The chemical problem at this site is to bury scattered nonpolar side chains without stranding the glutamines, serines and lysines among them. The site spans a helix, several strands and flexible-looking loops of a Yarrowia DNA/RNA-binding protein Alba-like domain-containing protein, and the binder is a helical minibinder of 90 residues. All structures and binding effects here are computed, not measured, and may be mistaken.

Target sequence: MTDTKQITNNSSIHDTVEQSHKQLLADHQVKLSATGKGCTKIITVVQLVKQLAGNKGDENGKTIFQYNRISSNDSGDKPAPQLDIVLSLAQVAELDTPEWTLQTELPVHPKKTKKSKKA

Starting binder: MNEEKEQILYDKLYTIIQIILQYAKRKKNKEQAAIAKQMLKEFKEDGGDSLEEIVKELIKLVEKEIDDEELEEFLEMLRELEAEIEKENQ

Structure prediction before any mutation:
């Protein structure tokens, strides 16, 4: 069992990515959370962890399961967004609820072309 | 833009759009939810809007609700992503 890593605006991206990647490999799961200004950083950290784990460009069969949840954090002076992200090497049945979105892979975005078909 | 970096930006943006959709549903903002849902659909389509256009549309969507302190933090997040996309387009 691992505690959720709290990411703030002052957190080191490099250190957090390194720690989270090691934990993902060791525990097959890593939980991250951020509030307020840390929300931008958690998204960057998560993407870099997935890049290190080889989510894209790896051999077939390697998938990182990303569960996202947004909520309100009322512990400060004002409500702030709270973003929780769980990265896992396997599906997590407990997170198969409407509160969480599941994201595995995205198709490669098509290269920019002249748009003549959208309507 | 480097193909690997482009994929990273697509993954980030997809995550952010999903988060905004869930936020809009929680706040019962039907218009915001409908726009975010359409953006997710178009994100996977060939010939859809560019990443830069999508992030600008999201910024406008969030700005309309500026009275909510939670949305101010999302706006900062989106502006940082917009800058990253512009840098990578060079």
């Amino acid at each position: 069992m691992t505690d959720t890593k709290q990411i703030t605006n002052n957190s080191s991206i490099h250190d957090t990515v390194e720690q989270s990647h090691k934990q993902l490999l060791a525990d097959h799961q890593v939980k991250l959370s951020a509030t307020g200004k840390g929300c931008t950083k958690i998204i960057t950290v998560v993407q870099l962890v997935k890049q290190l784990a080889g989510n894209k460009g790896d051999e077939n069969g390697k998938t990182i399961f990303q569960y996202n949840r947004i909520s309100s954090n009322d512990s400060g002076d004002k409500p702030a967004p709270q973003l929780d992200i769980v990265l896992s090497l396997a599906q997590v049945a407990e997170l198969d609820t409407p509160e969480w979105t599941l994201q595995t892979e995205l198709p490669v975005h098509p290269k920019k072309t002249k748009k003549s078909k959208k309507a | 833009m480097n193909e690997e970096k482009e994929q990273i930006l697509y993954d980030k943006l997809y995550t952010i759009i999903q988060i905004i959709l869930q936020y809009a549903k929680r706040k019962k903002n039907k218009e915001q939810a409908a726009i975010a849902k359409q953006m997710l659909k178009e994100f996977k389509e060939d010939g859809g809007d560019s990443l830069e256009e999508i992030v600008k549309e999201l910024i406008k969507l969030v700005e309309k609700e500026i009275d909510d302190e939670e949305l101010e933090e999302f706006l900062e997040m989106l502006r940082e992503l917009e800058a990253e996309i512009e840098k990578e387009n060079q």

Every swap is made in the binder, and each trial is compared with the parent sequence, the best design up to that point.

Under p.Ile19Val/p.Asp46Glu, predicted binding is essentially unaffected. In helix 1, the shorter Val19 keeps target Leu83 and trades Ile43 for Ile70, so its surroundings remain aliphatic. In helix 2, Glu46 meets target Val108 instead of Pro110. Neither swap is kept.

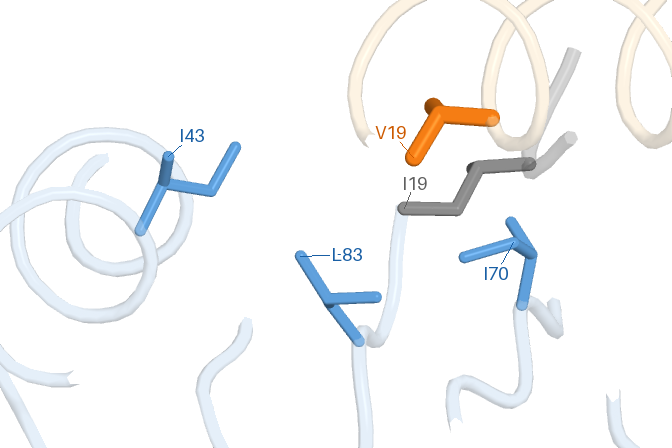
p.Ile19Val beside target Ile43, Ile70 and Leu83, with the old side chain gray, the new one orange and target residues blue. Each close-up shows one of several predicted models, with close polar atoms joined by dashes; only those that persist from model to model count as bonds in the text.

With p.Ile8Phe/p.Tyr23Asn/p.Glu73Asp, computed affinity rises, and all three swaps are carried forward. Phe8 in helix 1 keeps target Gln47 and exchanges Gln51 for Leu48, a plausible partner for an aromatic ring. Asn23 still meets target Ile70, while the shorter Asp73 in helix 4 retains Pro81 but loses Gly36 and Lys37. Binder Gln22 also gains hydrogen bonds. The credit cannot be divided.

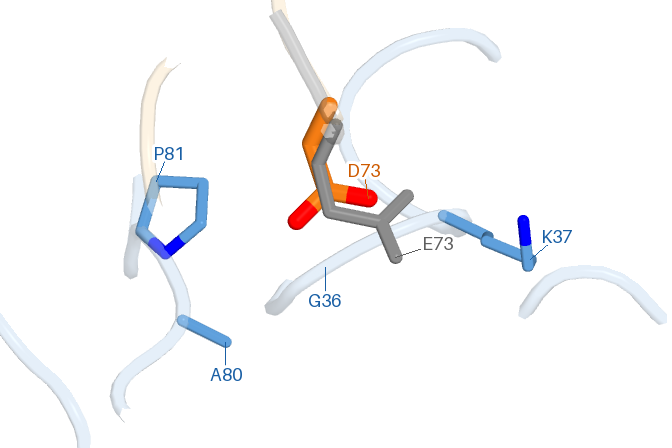
p.Glu73Asp with target Gly36, Lys37, Ala80 and Pro81.

In the p.Tyr14Leu/p.Asp46Gln variant, modelled recognition of the target is poorer, so the parent sequence stands. Tyr14 in helix 1 lies against target Gln103 and Leu106 and hydrogen-bonds to Thr104, whereas leucine keeps only Leu106. Gln46 gives up a marginal contact with target Pro110. Losing the tyrosine's reach and hydroxyl seems the likelier cost.

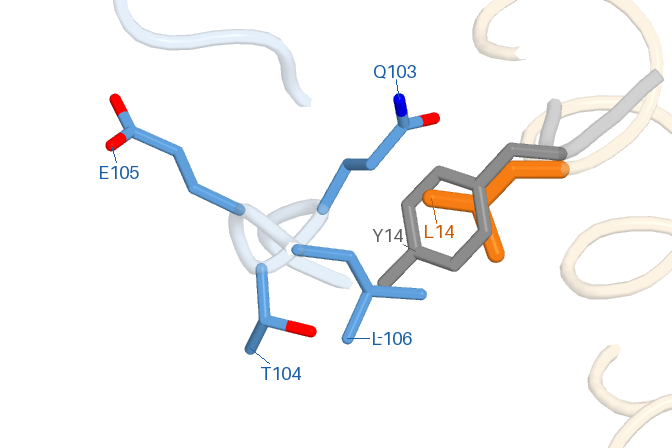
p.Tyr14Leu with target Gln103, Thr104, Glu105 and Leu106.

The p.Lys12Leu/p.Phe74Leu variant's predicted affinity sinks far below that of the parent sequence, and it is discarded. No reliable binding arrangement emerges, so the new contacts are unknown. Lys12 in helix 1 lies along target Ile43 and Gln47 and hydrogen-bonds to Thr44, a bond leucine cannot make. Phe74 in helix 4 covers target Ile70 and Pro81 with a broader surface than leucine offers. Either loss could be responsible.

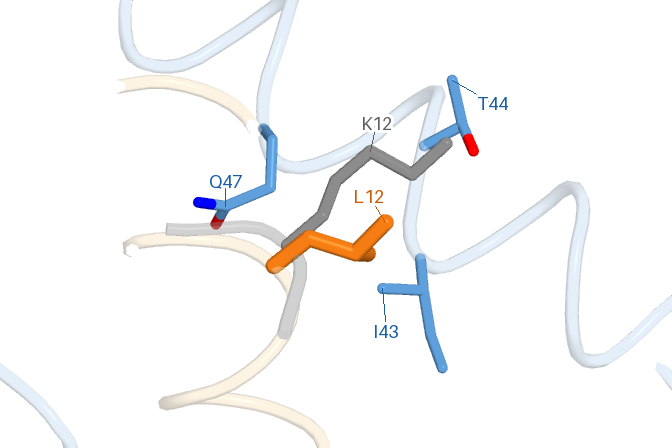
p.Lys12Leu with target Ile43, Thr44 and Gln47.

p.Glu4Gln/p.Phe43Val/p.Glu80Asp is predicted to be about binding-neutral and is not adopted. Binder position 4 has no lasting contact in either form, Val43 in helix 2 loses a faint contact with target Pro110, and either acid at position 80 only grazes target Thr40. These peripheral side chains apparently contribute little.

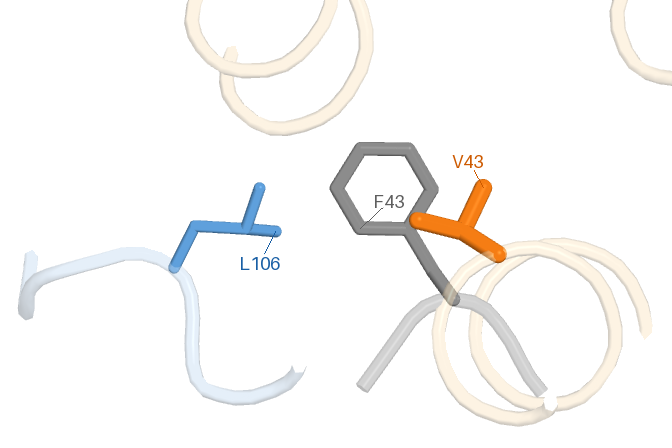
p.Phe43Val near target Leu106.

The p.Lys12Arg/p.Met77Phe variant's computed affinity increases, making it the parent sequence. Arg12 lies along target Ile43, Thr44 and Gln47, preserving a long, positively charged side chain, though without lysine's hydrogen bond. Phe77 in helix 4 meets only target Thr40, where methionine also reaches Cys39 and Ile43, but binder Phe74 picks up Cys39 and Asp73 picks up Lys37. Helix 4 may be seated better, although neither swap is isolated.

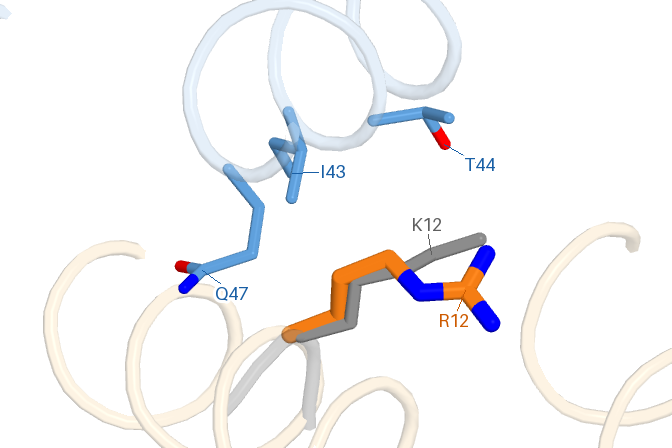
p.Lys12Arg with target Ile43, Thr44 and Gln47.

Under p.Thr15Gln/p.Arg26Asn/p.Glu70Phe, predicted binding is worse, and the swaps are dropped. Gln15 preserves the contact with target Ile43 and the hydrogen bond to Gln103. Asn26, late in helix 1, still bonds to the backbone of target Ile70 but no longer to Ser72. Phe70 in helix 4 meets target Cys39 and Pro81 but forfeits glutamate's own bond to Ser72. The binder shifts and its Asp11 leaves target Gln47. Abandoning Ser72 may contribute, as may the added bulk at position 15.

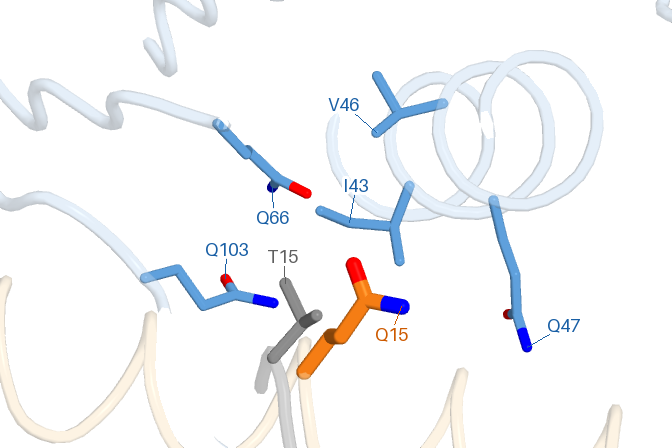
p.Thr15Gln with target Ile43, Val46, Gln47, Gln66 and Gln103.

With p.Asp11Asn, modelled affinity rises, and the swap is retained. This helix 1 residue loses its hydrogen bond to target Gln47 but stays against it and adds Leu106. Binder Tyr10 gains target Pro107 and Val108, and Arg12 bonds to Thr44, although Gln22 loses hydrogen bonds. Because the swap stands alone and hardly alters size, it suggests that a neutral amide is easier than a carboxylate to bury beside this nonpolar loop.

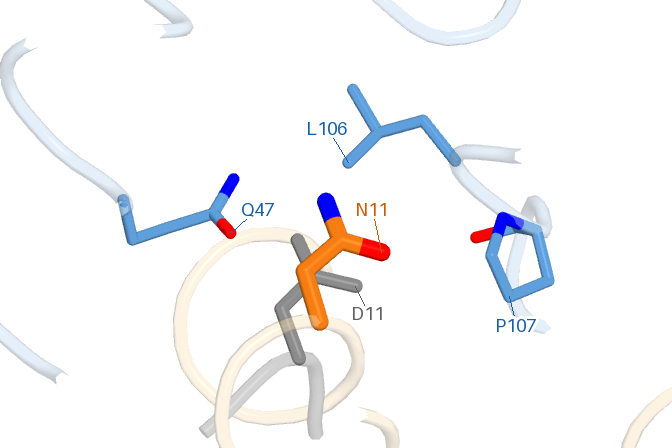
p.Asp11Asn with target Gln47, Leu106 and Pro107.

In the p.Gly48Phe variant, predicted recognition roughly equals that of the parent sequence, which is kept. The loop glycine only brushes target Pro110, and the phenylalanine finds no stable partner. A large ring presumably offers little when it covers no target surface.

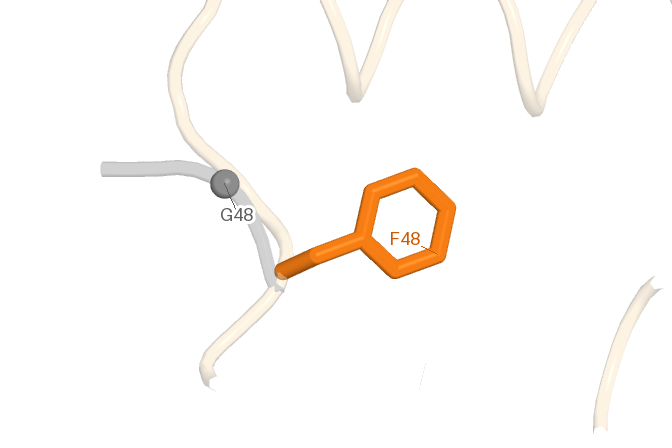
p.Gly48Phe, with no target residue close enough to be drawn.

The p.Glu6Met/p.Ile19Lys variant's computed affinity falls far below that of the parent sequence, and it is set aside. No dependable complex is obtained. Methionine removes the helix 1 glutamate that hydrogen-bonds to target His109, while lysine puts a charge where Ile19 nestles among target Ile43, Ile70 and Leu83. Burying that charge is the more plausible cause, though it is not tested alone.

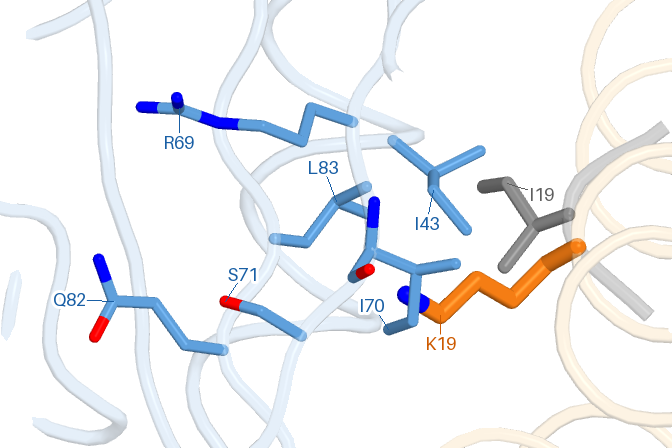
p.Ile19Lys laid onto the earlier design's pose, with target Ile43, Arg69, Ile70, Ser71, Gln82 and Leu83.

p.Phe8Trp/p.Glu52Leu/p.Glu76Asp is a large predicted loss for binding and is not kept. Trp8 adds target Thr44 and Gln51 to Gln47 and Leu48, but binder Arg12 loses its packing against Thr44, perhaps through crowding. Asp76 in helix 4 loses glutamate's salt bridge to target Lys37. Position 52 in helix 3 stays away from the target. These changes do not fully explain so large a drop.

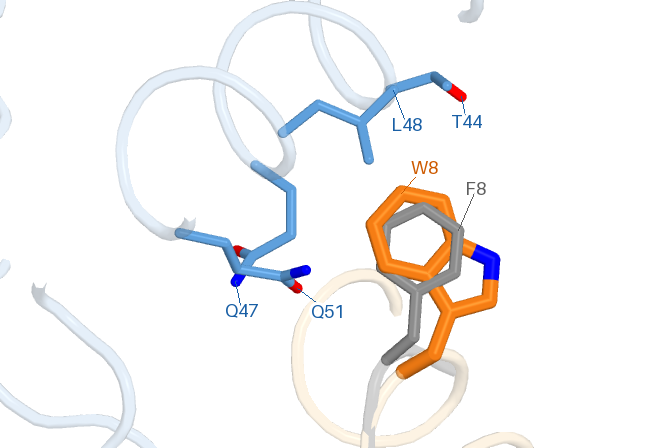
p.Phe8Trp with target Thr44, Gln47, Leu48 and Gln51.

The p.Ile19Leu variant's modelled affinity decreases, so isoleucine stays. Leucine keeps target Ile43 and Leu83 but exchanges Ile70 for the polar Asn68, and binder Arg12 loses its bond to Thr44. Since the variant containing Val19 holds level in prediction, this patch appears to prefer a side chain branched at the beta carbon.

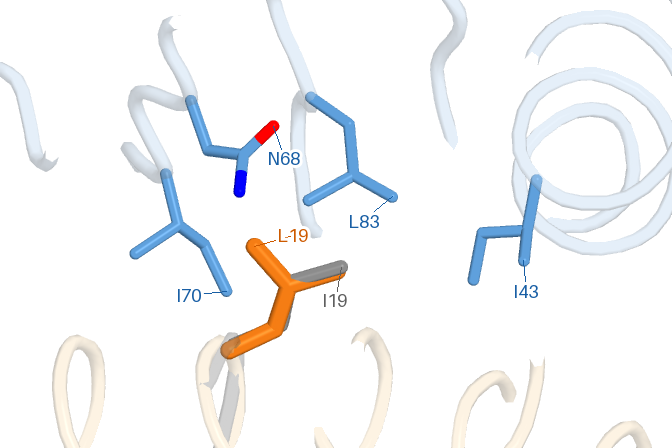
p.Ile19Leu with target Ile43, Asn68, Ile70 and Leu83.

Under p.Glu3Tyr/p.Glu6Lys, predicted binding is better, and both swaps enter the parent sequence. At the start of helix 1, Glu3 has no lasting contact, whereas Tyr3 rests on target Val108 and Pro110 and bonds to the Val108 backbone. Lys6 gives up the bond to target His109 and only skims Val108. The binder shifts, with Thr15 gaining a bond to target Gln66. The repositioning or the removal of negative charge could matter as much as the new ring.

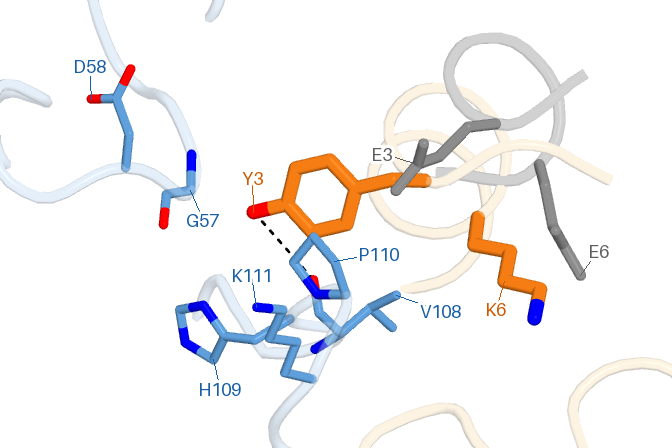
p.Glu3Tyr/p.Glu6Lys with target Gly57, Asp58, Val108, His109, Pro110 and Lys111.

With p.Met1Ser, computed affinity stays about where it was, and the swap is not taken up. Neither residue at the binder's amino terminus engages the target, which probably explains the indifference.

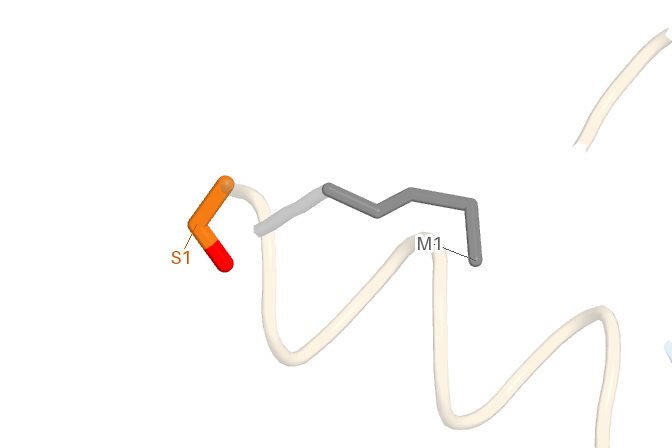
p.Met1Ser, with the old binder laid onto the new pose and no target residue close enough to be drawn.

In the p.Tyr3Ser/p.Asp73Thr variant, predicted recognition is about equal to that of the parent sequence, which is unchanged. Ser3 loses all of tyrosine's contacts. Thr73 still touches target Lys37 but lacks aspartate's salt bridge and its bond to that residue's backbone. Both sets of interactions look dispensable, unless new contacts from binder Phe8 to target Gln51 and from Glu70 to Ala80 compensate.

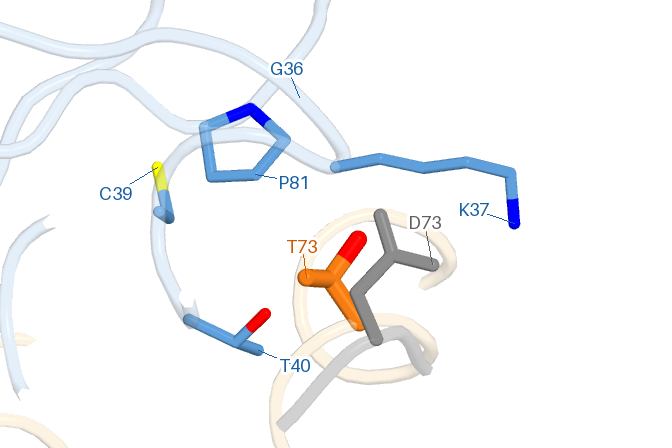
p.Asp73Thr with target Gly36, Lys37, Cys39, Thr40 and Pro81.

The p.Gln7Ser/p.Gln18Asn/p.Ala24Phe variant's predicted affinity rises above that of the parent sequence, and these helix 1 swaps are kept. Ser7 loses a bond to the backbone of target Pro107. Asn18 bonds to target Gln103 instead of Asn68, Thr101 and the Leu102 backbone, and position 24 remains out of contact. Meanwhile binder Lys6, Tyr10 and Asn11 gain contacts with target His109, Leu106 and Glu105, respectively. Shorter side chains may let that loop settle differently, but no swap can be singled out.

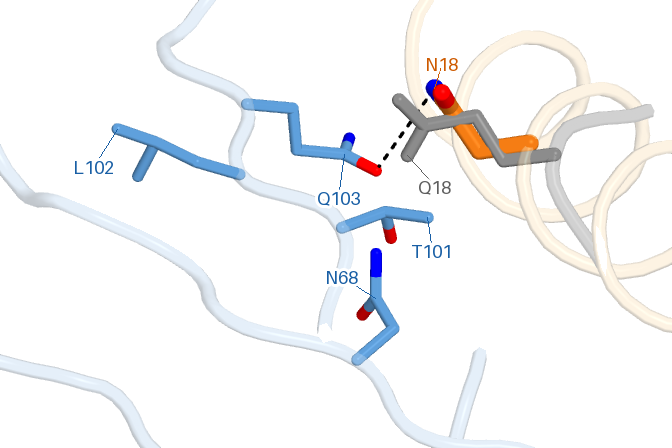
p.Gln18Asn with target Asn68, Thr101, Leu102 and Gln103.

This variant is the best overall, with a confidently modelled interface and far better predicted binding than the starting design.

Final binder: MNYEKKSFLYNRLYTIINIILQNFKRKKNKEQAAIAKQMLKEFKEDGGDSLEEIVKELIKLVEKEIDDEELEDFLEFLRELEAEIEKENQ

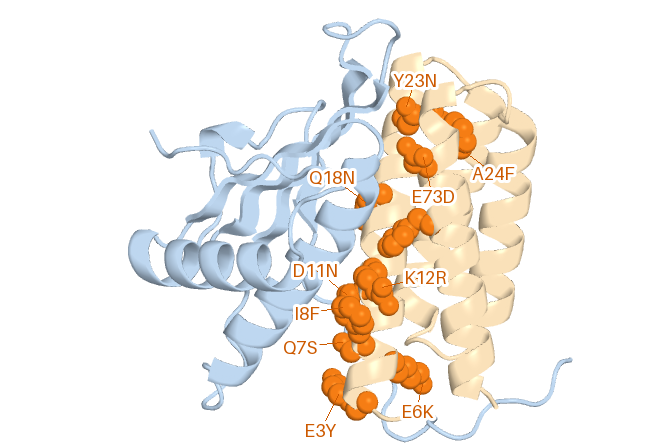
The final complex, with the target pale blue, the binder pale orange and side chains that differ from the start as orange spheres.

The predictions favor a nonpolar center supplied by binder helices 1 and 4, with beta-branched Ile19 against target Ile43, Ile70 and Leu83, and aromatic Phe74 and Phe77 over Thr40 and Ile43. Along the target helix they favor Phe8 beside Leu48 and a long, basic Arg12 across Ile43 and Gln47. Around target Gln103 and the loop that follows, the favored designs use tyrosines at positions 10 and 14, a neutral amide at 11, and compact hydrogen-bonding Thr15 and Asn18. At the rim they retain Arg26 and Glu70 for target Ser72.

The clearest features to avoid are aspartate at binder position 11 and leucine at 19. Evidence from combined swaps also argues, less firmly, against a charge at 19, leucine at 12, 14 or 74, tryptophan at 8, shortening Glu76, and removing the partners of target Ser72. Swaps at the amino terminus or at loop position 48 are expected to offer little.